# Fitting a minibinder to a lumazine-binding protein

A lone arginine provides the only positively charged side chain at this site on the target, a lumazine-binding protein from Burkholderiales (possibly a single domain of it). Nearby lie a largely hydrophobic β-strand and the helix at the start of the chain.

Target sequence: MEIDAISRALQIYFDVMYECDLEKFDLVFHPTSSLFTMKDGELSVRPFARYRSEIAARTPPKSVSQPRMDAILQIAVLSPEIAFAQVRVRLFEKVFIDNLNLLKFDGRWMIVAKIFHHARTIAAA

Starting minibinder, 86 residues: DFIQATLRKEEEGDDGSVNLVLTLEGDGILLSDDDVKAIESDGNISVKRDGNRFTISIRAPDQAKAVKKAIKIAELAEKNYKKSKQ

In silico complex, binder last:
């Protein structure tokens, strides 16, 4: 069932964000993927290689045992090979909503585009 | 020749409880009246039918449990759909 397979891919994605594990990153991000957002009214694009290097250098939330706020907000299966997912992820004090576009390659669902939004900042106590 | 499926989180409680909404739509048989009755025997699940579209509301103590229930319902619908196309 595609929802089950996509849900499992999203769990790996959440673990990537929490652990910054490059092996898991490579399981869910397709090499052609890019990240997009608008920052101060300007387009920001991070191709796969740049994002992968950023993940490798990033301090993982796991290193400080950060409480997780992972959530699957929506999964829409458009065809046997095309899907959309919307998820929530916390990275330290920032909470993001990620729109993930997925394609199925050789039986695996992989992210080909991530458009993300910094939805809120959790106040420091 | 497949079922369009959407899973969406409608509510999230402070205790981690969730309400998920599964929408299934396809040109064929997805859920019979007996299937709906069996699904709704779980007091935390309700089913609304509108033509070829089923909207299933699932309440659960956490997202993993709600997703698991959604997957079981979607698998049943897929099985029925494939049989209806034979």
């Amino acid at each position: 069932m595609e929802i089950d397979a996509i849900s499992r891919a999203l769990q790996i994605y959440f673990d990537v964000m929490y652990e910054c594990d490059l092996e898991k990153f490579d399981l869910v991000f397709h090499p052609t993927s890019s990240l997009f957002t608008m920052k101060d009214g300007e387009l920001s694009v991070r191709p796969f290689a740049r994002y992968r290097s950023e993940i490798a250098a990033r301090t993982p939330p796991k290193s400080v045992s950060q409480p997780r706020m992972d959530a699957i907000l929506q999964i829409a299966v458009l065809s046997p090979e095309i899907a959309f997912a919307q998820v929530r992820v916390r990275l330290f004090e920032k909470v993001f909503i990620d729109n993930l576009n997925l394609l199925k390659f050789d039986g695996r669902w992989m992210i080909v585009a991530k458009i993300f939004h910094h939805a809120r900042t959790i106040a420091a106590a | 020749d497949f079922i369009q499926a959407t899973l969406r989180k409608e509510e999230e409680g402070d205790d981690g409880s969730v309400n998920l909404v599964l929408t299934l739509e396809g040109d064929g048989i997805l859920l019979s009246d007996d299937d709906v009755k069996a699904i709704e025997s779980d007091g935390n699940i309700s089913v609304k039918r509108d033509g070829n579209r089923f909207t299933i509301s699932i309440r659960a103590p956490d997202q993993a449990k709600a997703v698991k229930k959604a997957i079981k319902i979607a698998e049943l619908a897929e099985k029925n759909y494939k049989k209806s196309k034979q």

The structures and binding effects described here all come from computational prediction rather than measurement.

At the outset, the binder's first strand pairs with the target's strand: Ala5, Leu7 and Lys9 form backbone hydrogen bonds with target Val77, Ile75 and Leu73, respectively. The binder's second helix rests against target Met1, Asp4, Ala71 and Ile72. Each round alters the parent sequence, meaning the best design so far, and is judged against it. Residues belong to the binder unless marked as the target's.

## Round 1

Does R8L render the binder less effective at binding the target?

Result: Yes, it is predicted to be less effective. Arg8, in the first strand, only grazes target Leu73 and Gln74, whereas leucine settles against that glutamine. The added contact does not explain the loss, although a polar neighbour may offer little reward to a hydrophobic side chain. Arg8 stays.

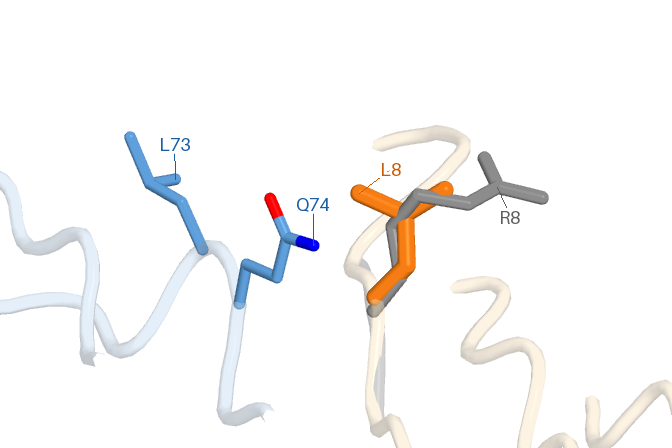
R8L beside target Leu73 and Gln74, with the old side chain in gray, the new one in orange and target residues in blue. Here and below, any dashes link polar atoms that lie close in one sampled model; the text counts only contacts that most of the models share.

## Round 2

Would Q63N leave the binder binding any differently from the parent sequence?

Result: Yes, it is predicted to bind more strongly. At this position in the second helix, both amides touch target Ala71 and Ile72 and hydrogen-bond to the latter's backbone. With asparagine, Val67 also meets target Ile72, and Glu78 gains packing and a hydrogen bond to the backbone of target Met1, while Thr6 leaves target Gln74. Being one methylene shorter, asparagine may let the helix sit closer. Q63N is carried forward.

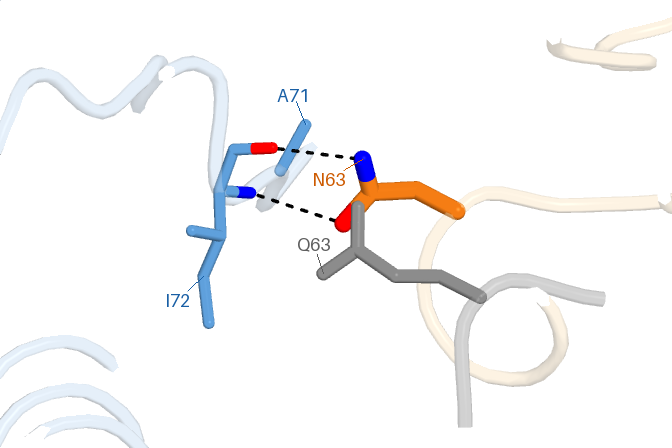
Q63N with target Ala71 and Ile72.

## Round 3

How does E12L alter the way the binder recognises the target?

Result: Predicted recognition worsens sharply. Glu12, in the first strand, forms a salt bridge with target Arg88, which uncharged leucine cannot do. The variant cannot be placed reliably on the target, so blaming the lost bridge is an inference. Glu12 stays.

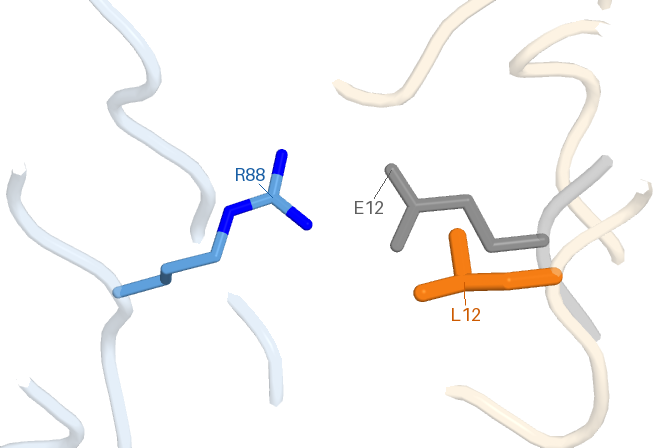
E12L with target Arg88.

## Round 4

How does A5V/T23V/E78L change binding?

Result: It erodes modelled binding. Val5 keeps alanine's contact with target Ile3 and its backbone bond to target Val77. Position 23, in the second strand, has no lasting target contact either way. Leu78, in the second helix, still touches target Met1 but loses the hydrogen bond, and Arg8 gains contact with target Gln74. No single substitution can be blamed, and none is kept.

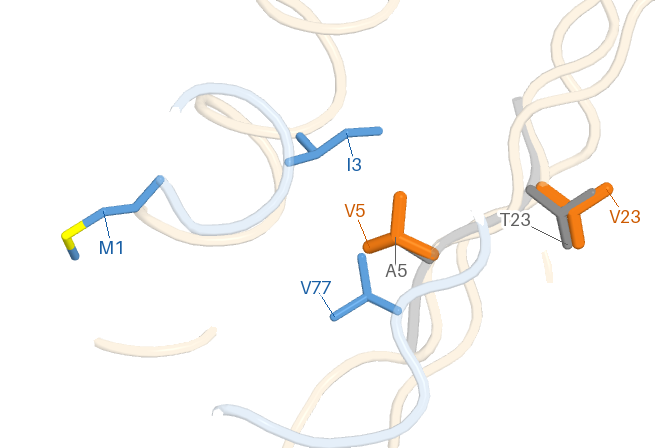
A5V and T23V, with target Met1, Ile3 and Val77.

## Round 5

Is A5N/T6Y/E12Y expected to increase affinity for the target?

Result: No; a large decrease is expected. In the parent sequence, Ala5 lies against target Ile3, Thr6 skims target Ile75 and Ala76, and Glu12 pairs with target Arg88. No trustworthy bound arrangement emerges for the variant. Removing the charge at position 12 is again a plausible cause, but the other two strand substitutions may contribute. All are dropped.

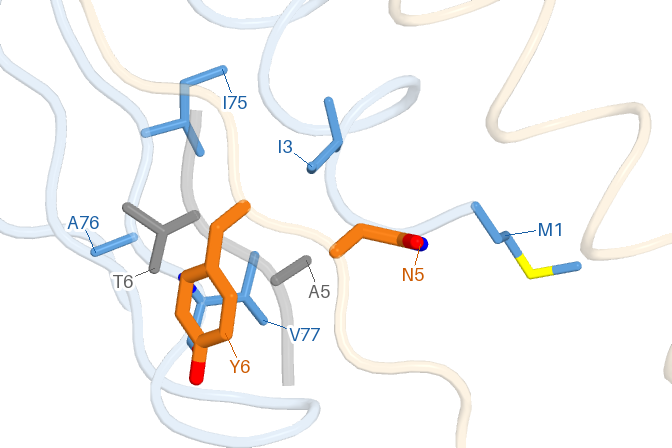
A5N and T6Y, with target Met1, Ile3, Ile75, Ala76 and Val77.

## Round 6

Does F2V make the binder less effective at binding the target?

Result: Yes, less effective, according to the prediction. Phe2 reaches from a loop to lie across target Leu78, Ser79 and Pro80, while valine holds no consistent contact. Aromatic rings pack well against leucine and proline, and valine is probably too short to cover this patch. Phe2 stays.

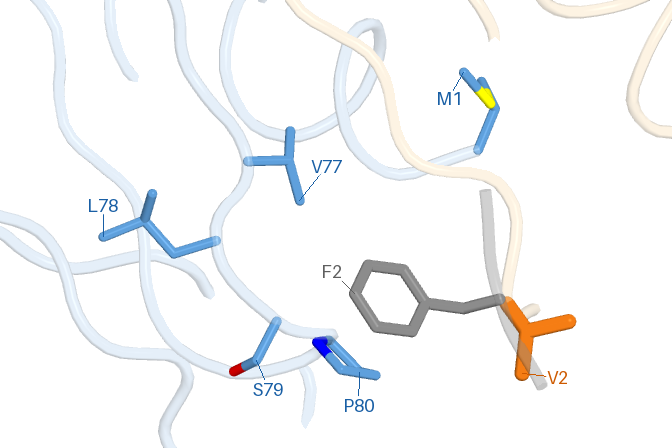
F2V with target Met1, Val77, Leu78, Ser79 and Pro80.

## Round 7

Would A5V/E75D/E78D make the binder bind any differently from the parent sequence?

Result: Yes, more strongly in the model. Val5 preserves the contacts with target Ile3 and Val77. In the second helix, Glu75 sits near the like charge of target Asp4, whereas Asp75 merely brushes target Met1. Asp78 touches that methionine without glutamate's hydrogen bond, and Thr6 gains contact with target Ala76. Reduced repulsion may explain the gain, but this round cannot apportion credit. All three substitutions enter the parent sequence.

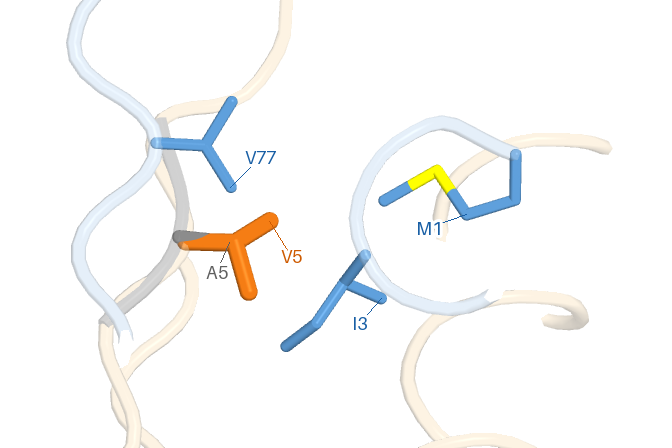
A5V with target Met1, Ile3 and Val77.

## Round 8

How does N63Q affect recognition of the target?

Result: Computed recognition becomes far worse. Glutamine retains the hydrogen bond and packing with target Ile72 but loses target Ala71. Val67 also parts from target Ile72 and Thr6 from target Ala76, although Val5 gains packing with target Val77. This reversal supports the idea that the shorter amide seats the helix better. Asn63 stays.

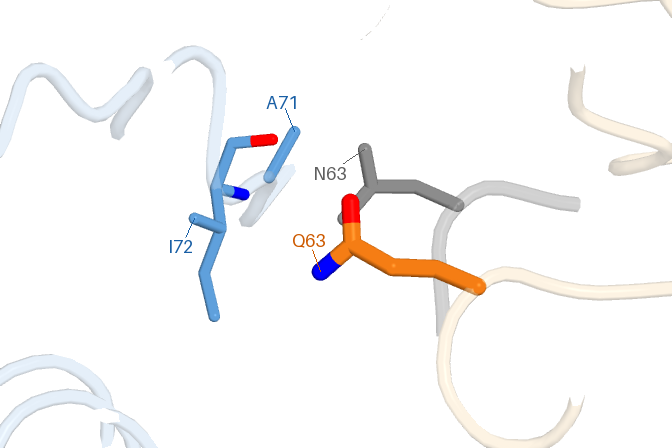
N63Q with target Ala71 and Ile72.

## Round 9

Briefly, what does R53K do to binding?

Result: It leaves predicted binding about as it is. Position 53 lies in the fourth strand, where neither side chain keeps contact with the target, and the exchange conserves the positive charge. The parent sequence retains Arg53.

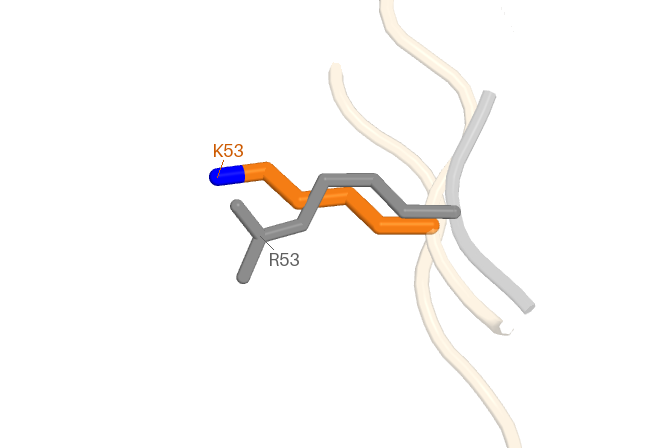
R53K, with no target residue near enough to be drawn.

## Round 10

Is V67I expected to raise the binder's affinity?

Result: No; a decrease is expected. Both side chains reach from the second helix to target Ile72, and the variant adds contact between Leu7 and target Ile3. The contacts therefore do not account for the decline, though the extra carbon may crowd a snug fit. Val67 stays.

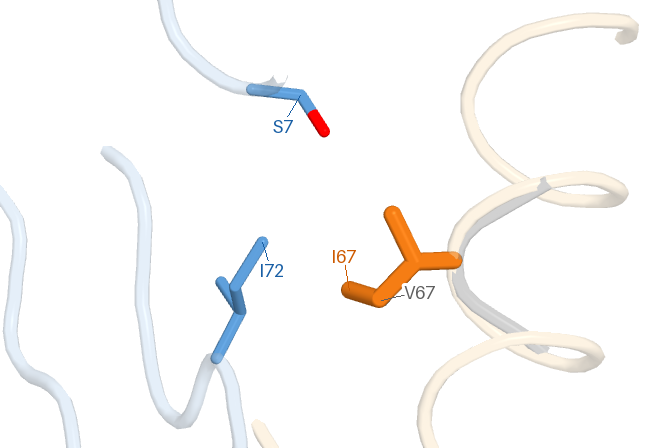
V67I with target Ser7 and Ile72.

## Round 11

Does K9V render the binder less effective at binding the target?

Result: No, it is predicted to be more effective. Lys9 holds a positive charge close to target Arg88. Valine removes that charge while keeping the backbone bond and packing with target Leu73. Leu7 now nestles against target Ile3, Gln74 and Ile75, while Thr6 loses target Ala76. Relief from repulsion and valine's preference for β-strands may both help. K9V is carried forward.

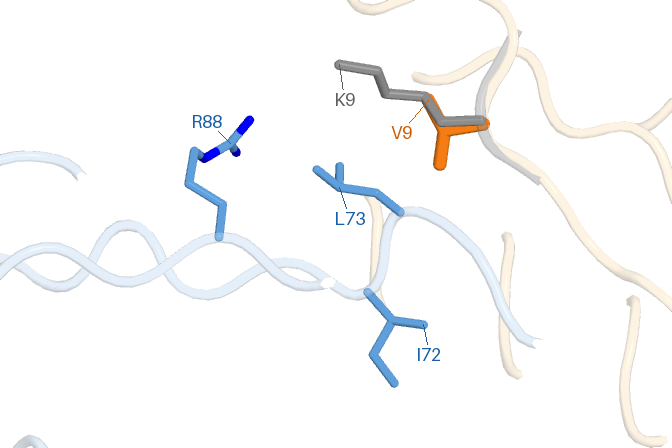
K9V with target Ile72, Leu73 and Arg88.

## Round 12

Would F2R/N63V/D78G leave binding any different from that of the parent sequence?

Result: Yes, modelled binding is much weaker. Arg2 gives up the ring's contacts with target Val77 through Pro80. Val63 still touches target Ala71, but its side chain cannot hydrogen-bond to target Ile72, and Val67 loses that residue too. Gly78, like aspartate, scarcely reaches target Met1, and glycine can destabilise a helix. Several losses may add up, and the set is discarded.

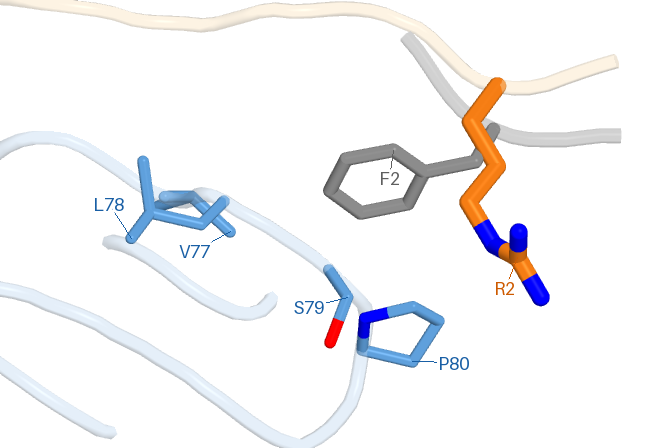
F2R with target Val77, Leu78, Ser79 and Pro80.

## Round 13

How does Q4M/R8Y/E12S alter the way the binder recognises the target?

Result: Recognition is predicted to worsen. Position 4, in the first strand, stays at the fringe near target Val77, and Tyr8 meets target Gln74 as arginine does. Ser12 loses the salt bridge to target Arg88, but Glu11 takes it up, while Val5 and Thr6 gain packing with target Val77 and Ala76. The replacement bridge might explain why the decline is milder than with E12L, though the individual effects are unresolved. The parent sequence stands.

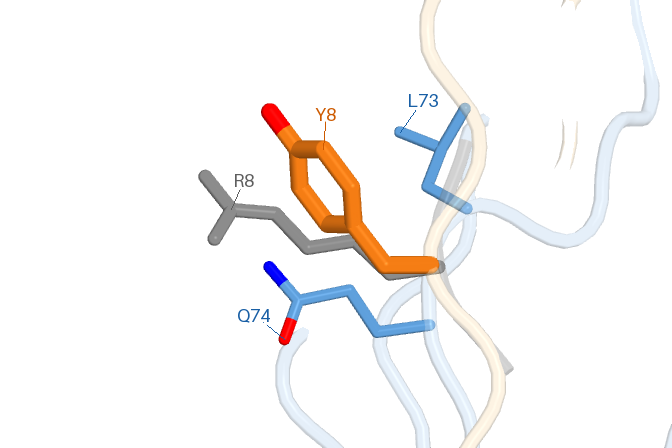
R8Y with target Leu73 and Gln74.

## Round 14

In short, how does T6I/V9A/V67R change binding?

Result: It severely erodes computed binding. Ile6 rests on target Ala76, which threonine only skims. Ala9 keeps the backbone bond to target Leu73 but loses the packing, and Arg67 brings a long, charged side chain against hydrophobic target Ile72. Leu7 loses packing with target Gln74 and Ile75, and Glu11 replaces Glu12 opposite target Arg88. Poorer hydrophobic fit is a likely cause, with no one substitution isolated. None is kept.

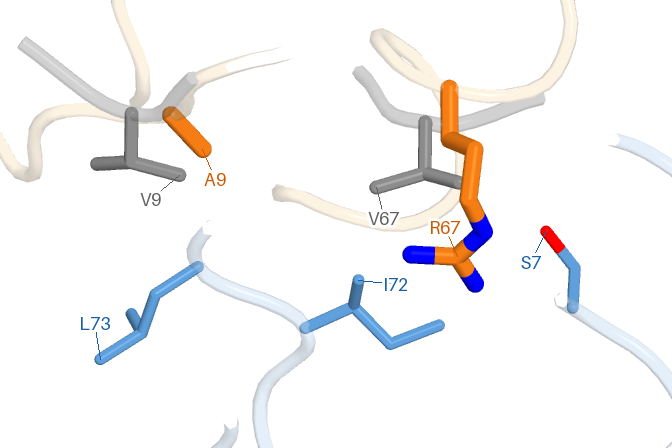
V9A and V67R, with target Ser7, Ile72 and Leu73.

## Round 15

Is V5A expected to increase affinity for the target?

Result: No; essentially no change is expected. Alanine maintains the contact with target Ile3 and the backbone bond to target Val77, although Leu7 loses packing with target Gln74 and Ile75. This suggests that the gain in round 7 owes more to E75D/E78D than to A5V. Val5 stays.

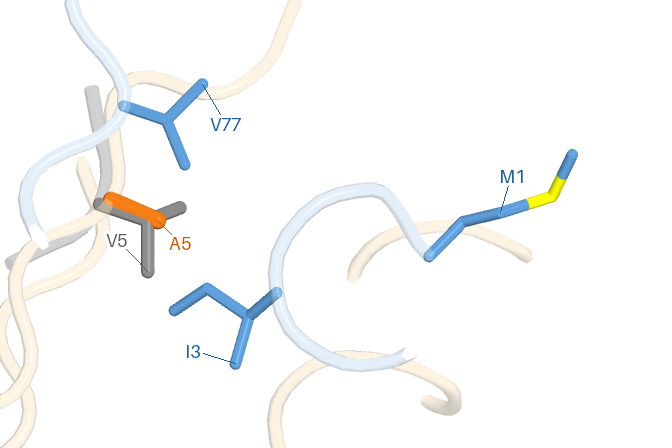
V5A with target Met1, Ile3 and Val77.

## Round 16

Does D75A make the binder less effective at binding the target?

Result: No; it is predicted to be about equally effective. Both residues make only glancing contact with target Met1. Aspartate thus seems to supply nothing special here, consistent with any benefit coming from removing glutamate's charge from beside target Asp4. Asp75 stays.

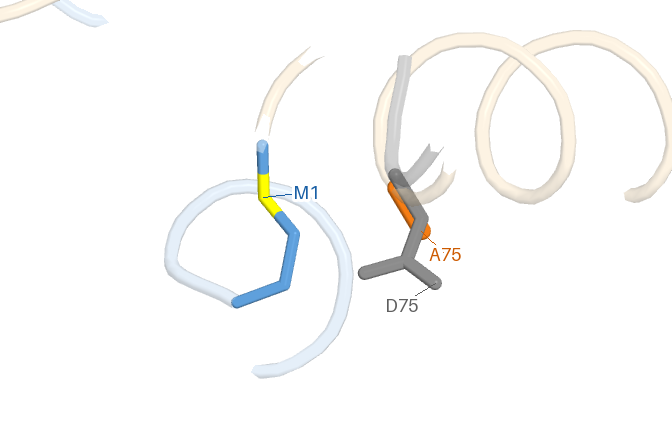
D75A with target Met1.

## Round 17

Would N63I leave the binder binding any differently from the parent sequence?

Result: Yes, it is predicted to bind more weakly. Isoleucine preserves the contact with target Ala71 but has no amide to bond with the backbone of target Ile72. Together with the glutamine variants, this suggests that position 63 needs both a hydrogen-bonding group and a short reach. Asn63 stays.

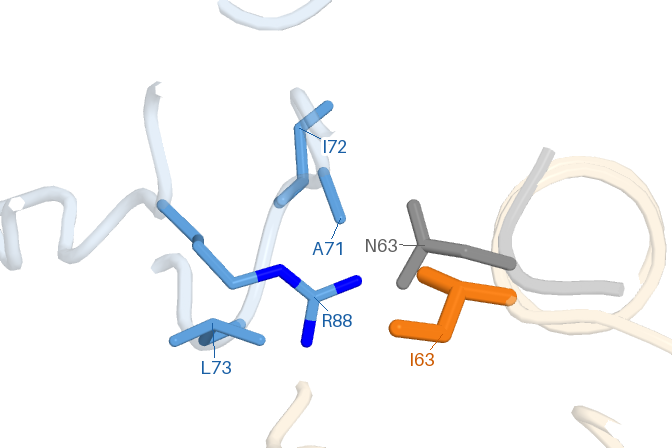
N63I with target Ala71, Ile72, Leu73 and Arg88.

## What this target wants from a binder

The best design is the one from round 11. It carries A5V/K9V/Q63N/E75D/E78D and is predicted to bind far better than the starting sequence, with a confidently modelled interface.

Final sequence: DFIQVTLRVEEEGDDGSVNLVLTLEGDGILLSDDDVKAIESDGNISVKRDGNRFTISIRAPDNAKAVKKAIKIADLADKNYKKSKQ

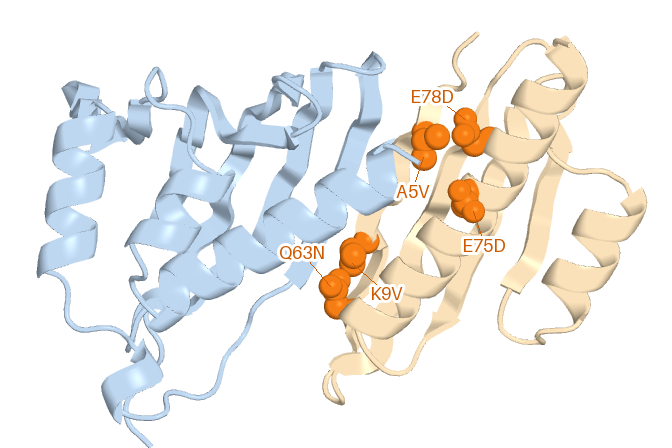
The whole final complex, with the target in pale blue, the binder in pale orange and side chains that differ from the start as orange spheres.

The predictions favor a binder strand that pairs with target Leu73, Ile75 and Val77 through the backbone and adds nonpolar packing: alanine or valine at position 5, leucine at 7 and valine at 9. At one end, they favor a large ring, Phe2, over target Val77 through Pro80. At the other, they favor an acid, Glu12, opposite target Arg88.

On the helix, the preferred residues are the short amide Asn63, bonded to the backbone of target Ile72, and the compact Val67, resting against the same residue. Ile71 contacts target Asp4, but like Leu7 it is never varied. Positions 53 and 75 tolerate lysine and alanine, respectively.

The predictions argue against a positive charge near target Arg88 and, less certainly, a glutamate near target Asp4. They also disfavor shrinking Phe2, enlarging Val67, lengthening Asn63, or trading the polar side chains at 8, 12 and 63 for hydrophobic ones.